# Design review: a minibinder for an Arthrobacter DUF3427 domain-containing protein

Target sequence: MCAETATDAFFVTLEKDEKERAASIMYKDYAMSPEVFHWESQNATSPESVTGQRYINHKSLGSKVLLFTRRRQRDENGMTMPYTCLGQLDYVSHSGSKPVGIVWKLHRAMPADVYVEASAVAQ

Starting binder: MDDDEFDDDDDYVDIYLALLEELKKQDDSDQMAKYIREIERLLMEAASKKFSRKKLRKLAKKLVKWFKKHGITIVI

Backbone model:
Amino acid sequence: MCAETATDAFFVTLEKDEKERAASIMYKDYAMSPEVFHWESQNATSPESVTGQRYINHKSLGSKVLLFTRRRQRDENGMTMPYTCLGQLDYVSHSGSKPVGIVWKLHRAMPADVYVEASAVAQ
Amino acid sequence: MDDDEFDDDDDYVDIYLALLEELKKQDDSDQMAKYIREIERLLMEAASKKFSRKKLRKLAKKLVKWFKKHGITIVI
């Protein structure tokens, strides 16, 4: 199909709920390094699904994957926070199914302040 | 499901604005520029006039379909 017209745009809120610090660690989407980001798919996506294959094979399909992040949904005043575009991702590897976890490599390293925020949520 | 995937009705404005800013960088066609300007106008109207929850959901559904028609899938 047309390689330059297909894009998957991921919108990730890094901190899901500050009130849920007690019971369990729920980190699905986080930075592994300034250039490497772990992302978890929708619950219905498997490596064998059409959507999963689109992610895994995006380069051979000529499609792009973009990553947008924000620290959390709302600031101290209750206003929603804007997203920052971190640019294009390249598939590296995956694990699991429904949802599938995918390791992505960014074309450009995250800005330092974003990296600190994105790596801290994994703890 | 490509509708009702947003957790909060006022979140999608931030999503669409960020996506539109990136699309401006990648696609300079006159047709795309016209669509982006119109979408930005609708988003600003929604923000300033406090669209009802039902009206905001209708707008979000239309925009998701519009982006998908132009080869863009939004994943949250």
């Amino acid at each position: 199909m047309c390689a330059e017209t297909a894009t998957d745009a991921f919108f990730v809120t890094l901190e899901k709920d500050e009130k849920e610090r007690a019971a369990s660690i729920m980190y699905k989407d986080y930075a592994m390094s300034p250039e490497v980001f772990h992302w978890e798919s929708q619950n219905a996506t498997s490596p064998e699904s059409v959507t999963g294959q689109r992610y895994i094979n995006h380069k051979s399909l000529g499609s792009k994957v973009l990553l947008f992040t924000r620290r959390r949904q709302r600031d101290e005043n209750g206003m929603t926070m804007p997203y920052t575009c971190l640019g294009q991702l390249d598939y590296v590897s995956h694990s699991g199914s429904k949802p599938v976890g995918i390791v992505w490599k960014l074309h450009r390293a995250m800005p330092a302040d974003v990296y600190v925020e994105a790596s801290a949520v994994a703890q | 499901m490509d509708d009702d995937e947003f957790d909060d009705d006022d979140d999608y404005v931030d999503i669409y604005l960020a996506l539109l800013e990136e699309l401006k960088k990648q696609d300079d066609s006159d047709q795309m520029a016209k669509y982006i300007r119109e979408i930005e106008r609708l988003l600003m109207e929604a923000a300033s006039k406090k669209f009802s929850r039902k009206k905001l959901r209708k707008l979000a559904k239309k925009l998701v379909k519009w982006f998908k028609k132009h080869g863009i899938t939004i994943v949250i």

All structures and changes in binding described here are predicted by computation, not measured.

## Round 1: L19Y

Binder L19, in the first helix, only grazes target A9, F11 and F68. With tyrosine there, predicted binding is weaker, and the starting design remains the reference. The ring packs against all three residues, so its bulk or hydroxyl may cost more than the added contact returns.

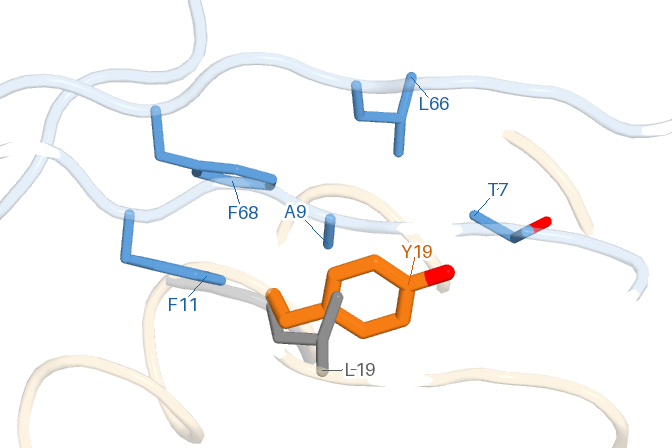
L19Y with target T7, A9, F11, L66 and F68, showing the old side chain in gray, the new in orange and target residues in blue. In every panel, a dashed line is a polar contact in that particular model; a bond that most other predictions lack is treated as absent in the text.

## Round 2: E22Y

Binder E22 lies against target F68 and C85. Computed binding goes up with tyrosine, and E22Y joins the reference. Y22 rests on target L66 and F68, while binder V75 loses contact with target W39. An aromatic ring probably suits this nonpolar patch better than a carboxylate.

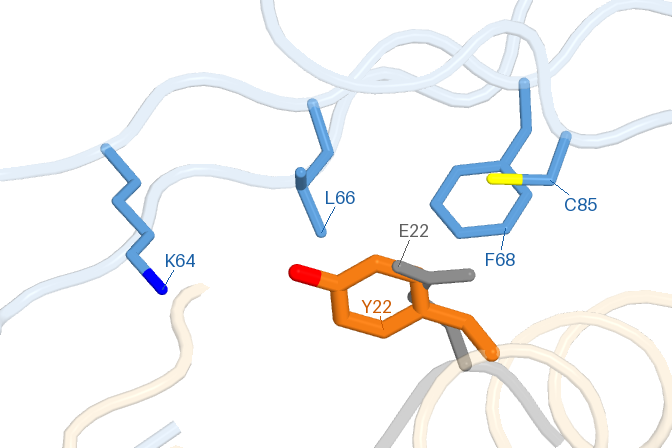
E22Y with target K64, L66, F68 and C85.

## Round 3: K24E

This edit reverses the charge of binder K24, a helix residue with no lasting target contact. Predicted binding is essentially unchanged, and the reference keeps lysine. Glutamate also stays out of contact, which may explain the indifference.

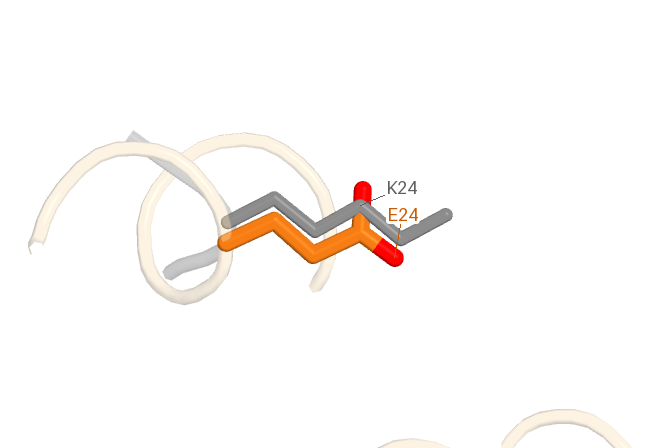
K24E, with no target residue near enough to draw.

## Round 4: L19E

Binder L19, now just brushing target F68, becomes glutamate. The edit is strongly disfavored by the calculation. No reliable bound arrangement emerges, so new contacts cannot be assigned. A charge beside this nonpolar surface is plausibly costly.

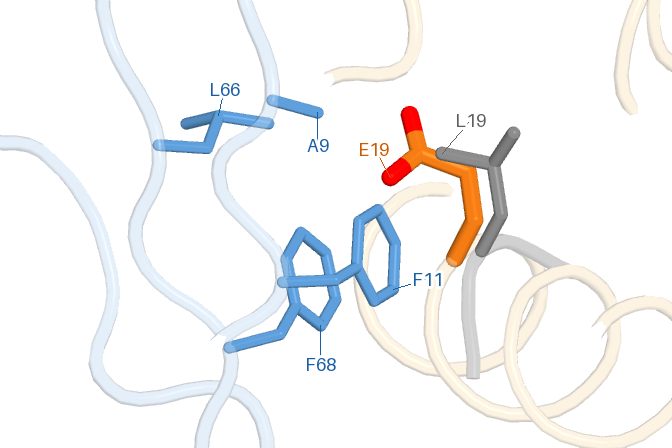
L19E with target A9, F11, L66 and F68.

## Round 5: I76L

The binder's last residue, I76, lightly touches target F11. Computed binding holds about level with leucine, and the edit is not kept. L76 packs more fully on that ring, but either isomer seems to serve.

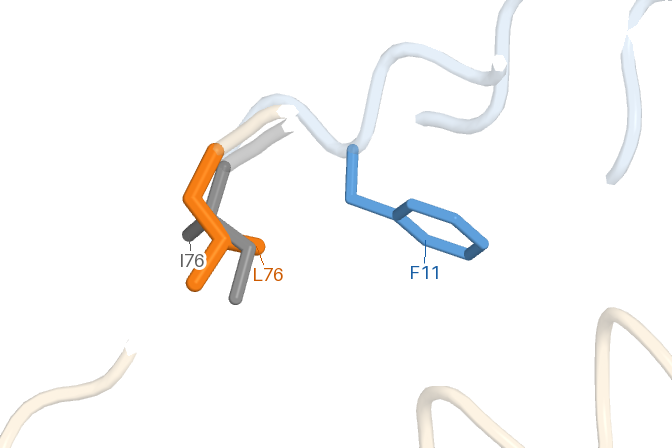
I76L with target F11.

## Round 6: F51A

Binder F51 sits in a loop and makes no persistent target contact. The alanine variant is expected to be a much stronger binder, and the reference now carries E22Y/F51A. A51 makes no steady contact either, though binder D14 gains packing against target T80. The contacts do not explain so large a gain; an indirect effect on the binder's fold is possible.

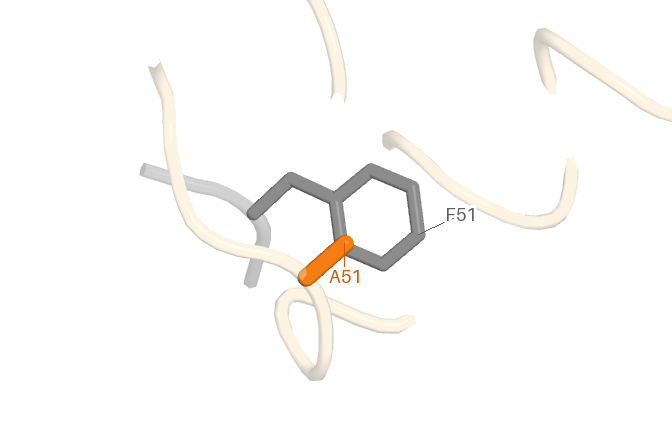
F51A, with no target residue within drawing range.

## Round 7: D14Y

Binder D14, in the first helix, hydrogen-bonds to target T80 and nestles against T80, M81, P82 and Y83. Tyrosine sends computed binding sharply down. Y14 still touches target T80 and P82 but loses the rest, including the hydrogen bond, while binder L19 settles onto target F11 and F68. This target loop appears to need a short hydrogen-bond acceptor.

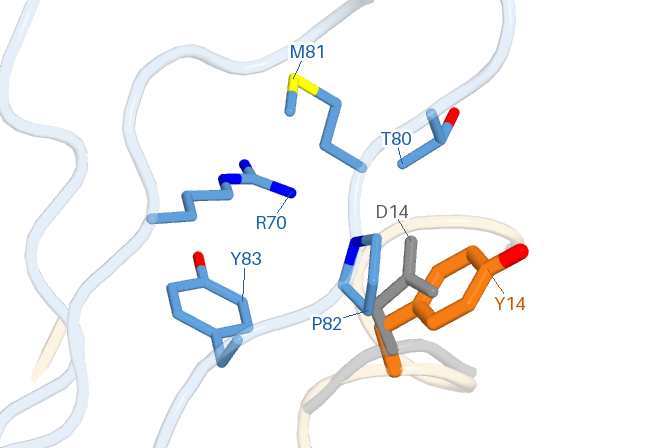
D14Y with target R70, T80, M81, P82 and Y83.

## Round 8: T73S

T73, in the binder's strand, forms backbone hydrogen bonds with target T7 and A9. Serine is far inferior by the score. Those bonds survive and binder G71 adds one to target A6, but binder D14 loses its packing on target T80. Threonine's branched side chain favors strand geometry, so serine may support the pairing less well.

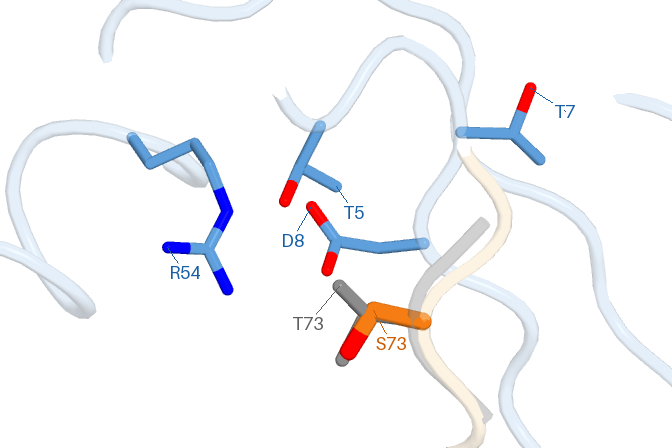
T73S with target T5, T7, D8 and R54.

## Round 9: A18S

Binder A18 sets its methyl group against target F68. Predicted binding is much weaker with serine. S18 keeps that contact and binder L19 gains packing on target F11 and F68, but binder Y22 and D14 stop packing on target F68 and T80, respectively. A hydroxyl is probably unwelcome on this nonpolar face.

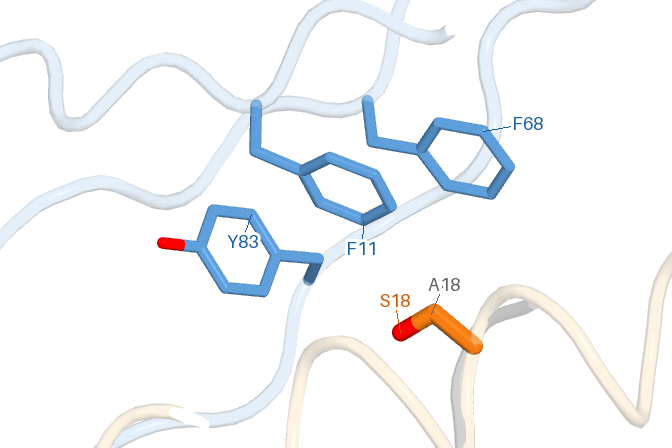
A18S with target F11, F68 and Y83.

## Round 10: V75T

Binder V75 pairs its backbone with target A9 and F11 and leans on F10. The calculation heavily disfavors threonine. All these contacts persist, so they do not explain the drop. Since the shapes are similar, the likely cost is a hydroxyl replacing a methyl near the aromatic ring.

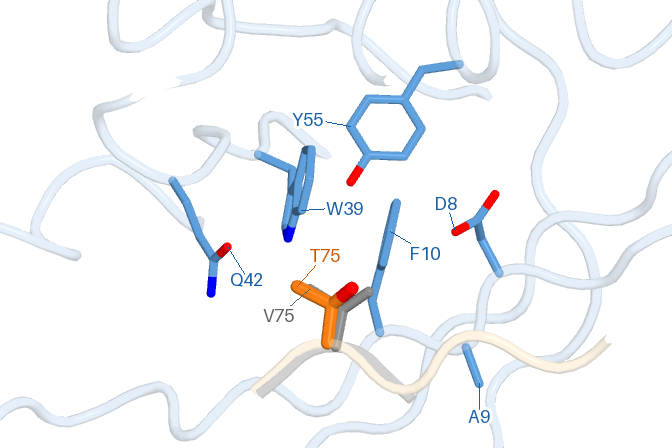
V75T with target A9, F10, W39 and Y55.

## Round 11: D10K

Binder D10, salt-bridged to target R74 in the starting design, only skims target T80 in the reference. Computed binding falls steeply with lysine. K10 skims the same residue, binder D14 loses packing there, and binder L19 gains it on target F11 and F68. These shifts explain little; positive charge may be unfavorable near target R70 and R74.

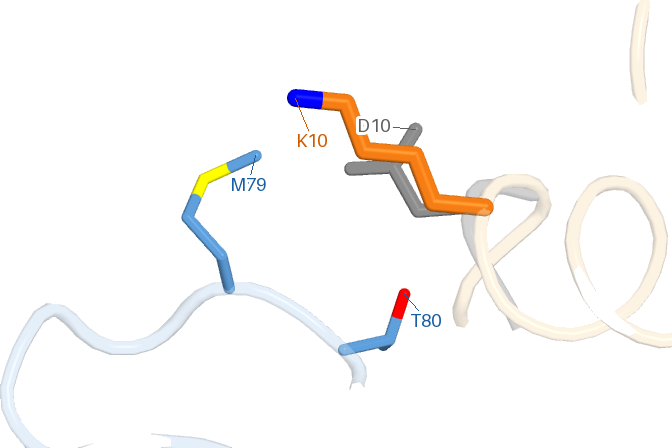
D10K with target M79 and T80.

## Round 12: G71I

Binder G71, in the loop before the strand, makes a backbone hydrogen bond to target T7. The isoleucine variant is expected to be a far weaker binder. I71 keeps the bond and adds packing on target T5 and A6, while binder D14 and L19 shift as in round 11. The loop may need a backbone shape that glycine adopts more easily.

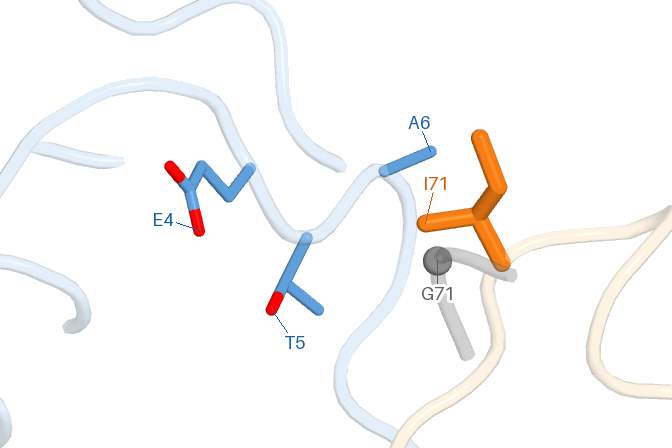
G71I with target E4, T5 and A6.

## Round 13: V75M

Methionine replaces binder V75, whose side chain rests on target F10. Predicted binding is far weaker. M75 retains that contact and the backbone pairing and also reaches target Q42, while binder D14 loses packing on target T80. Together with V75T, this suggests a need for a side chain both compact and nonpolar.

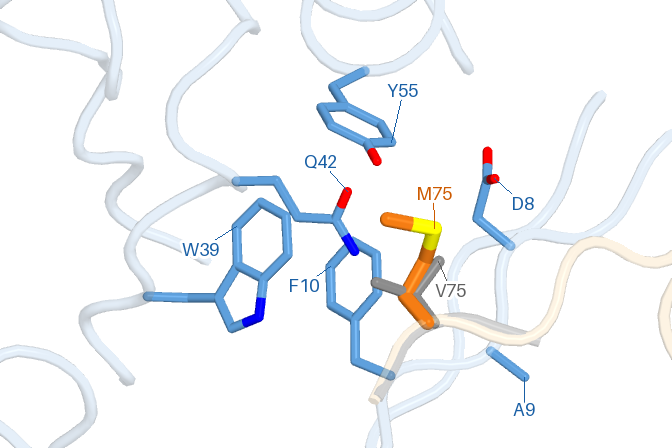
V75M with target A9, F10, W39 and Q42.

## Round 14: Y22L

In the current reference, binder Y22 covers target L66, F68 and C85. Leucine is markedly inferior by the score. It only grazes target L66 and F68. Binder D10 regains its salt bridge to target R74, and binder D14 and L19 shift as in round 11. Being nonpolar seems insufficient here without the ring's reach.

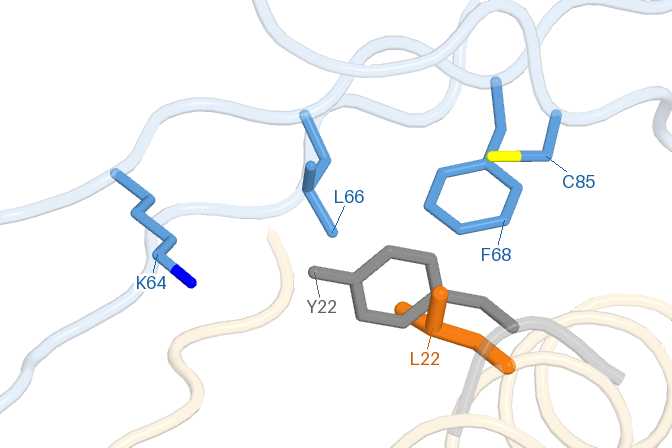
Y22L with target K64, L66, F68 and C85.

## Round 15: D11M

Binder D11 forms a salt bridge with target R70. With methionine, computed binding goes down a long way. M11 makes only glancing contact with target R70, Q73 and T80. Losing the charge pair probably outweighs the packing that binder L19 gains on target F11 and F68.

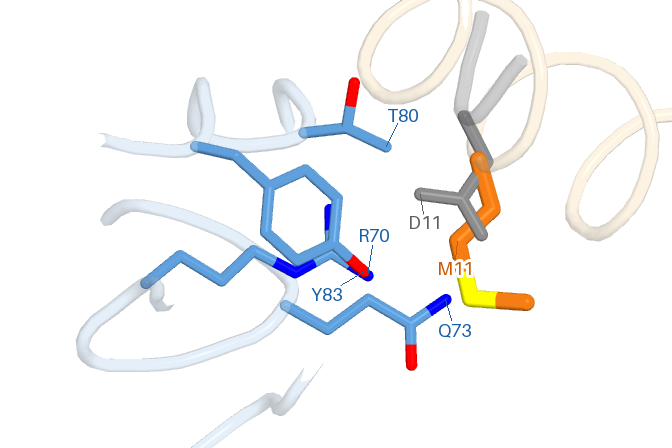
D11M with target R70, Q73, T80 and Y83.

## Round 16: L19I

Binder L19, in light contact with target F11 and F68, becomes isoleucine. Predicted binding is weaker. I19 packs on target F11 alone, and binder D14 loses packing on target T80. Branching next to the backbone may fit this helix less well, leaving leucine ahead of every replacement tried.

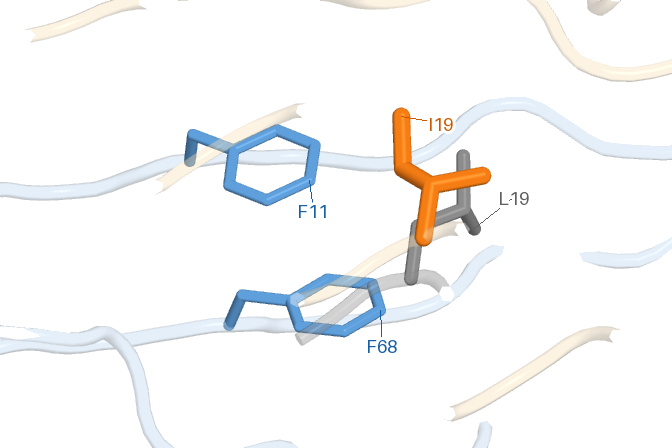
L19I with target F11 and F68.

## The final design and what the target wants

The best design is E22Y/F51A, with a confidently modelled interface and much stronger predicted binding than the start.

Final binder: MDDDEFDDDDDYVDIYLALLEYLKKQDDSDQMAKYIREIERLLMEAASKKASRKKLRKLAKKLVKWFKKHGITIVI

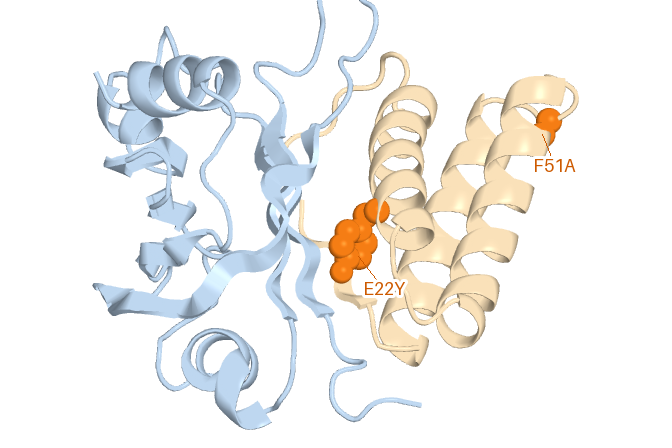
The final complex, with the target pale blue, the binder pale orange and the E22Y/F51A side chains as orange spheres.

The predictions favor a binder helix with an acidic stretch followed by a nonpolar face. Binder D11 pairs with target R70, and binder D14 fits the target's T80 to Y83 loop. Further along, binder I15 meets target F11 and Y83, a small nonpolar binder A18 meets target F68, and an aromatic binder Y22 spans target L66, F68 and C85. Leucine is preferred at binder position 19 and, away from the interface, alanine over phenylalanine at 51.

They also favor a binder strand paired with the backbone of target T7, A9 and F11. On the binder, that means glycine at 71, branched threonine at 73 and compact, nonpolar valine at 75. Binder I74 packs on target F11 but, like I15, is untested.

The calculation argues against lysine at binder position 10, losing the acids at 11 or 14, hydroxyls at 18 or 75, and an acid at 19. Extra contact alone is a poor guide: larger side chains at 19, 71 and 75 touch more of the target, yet lower predicted binding.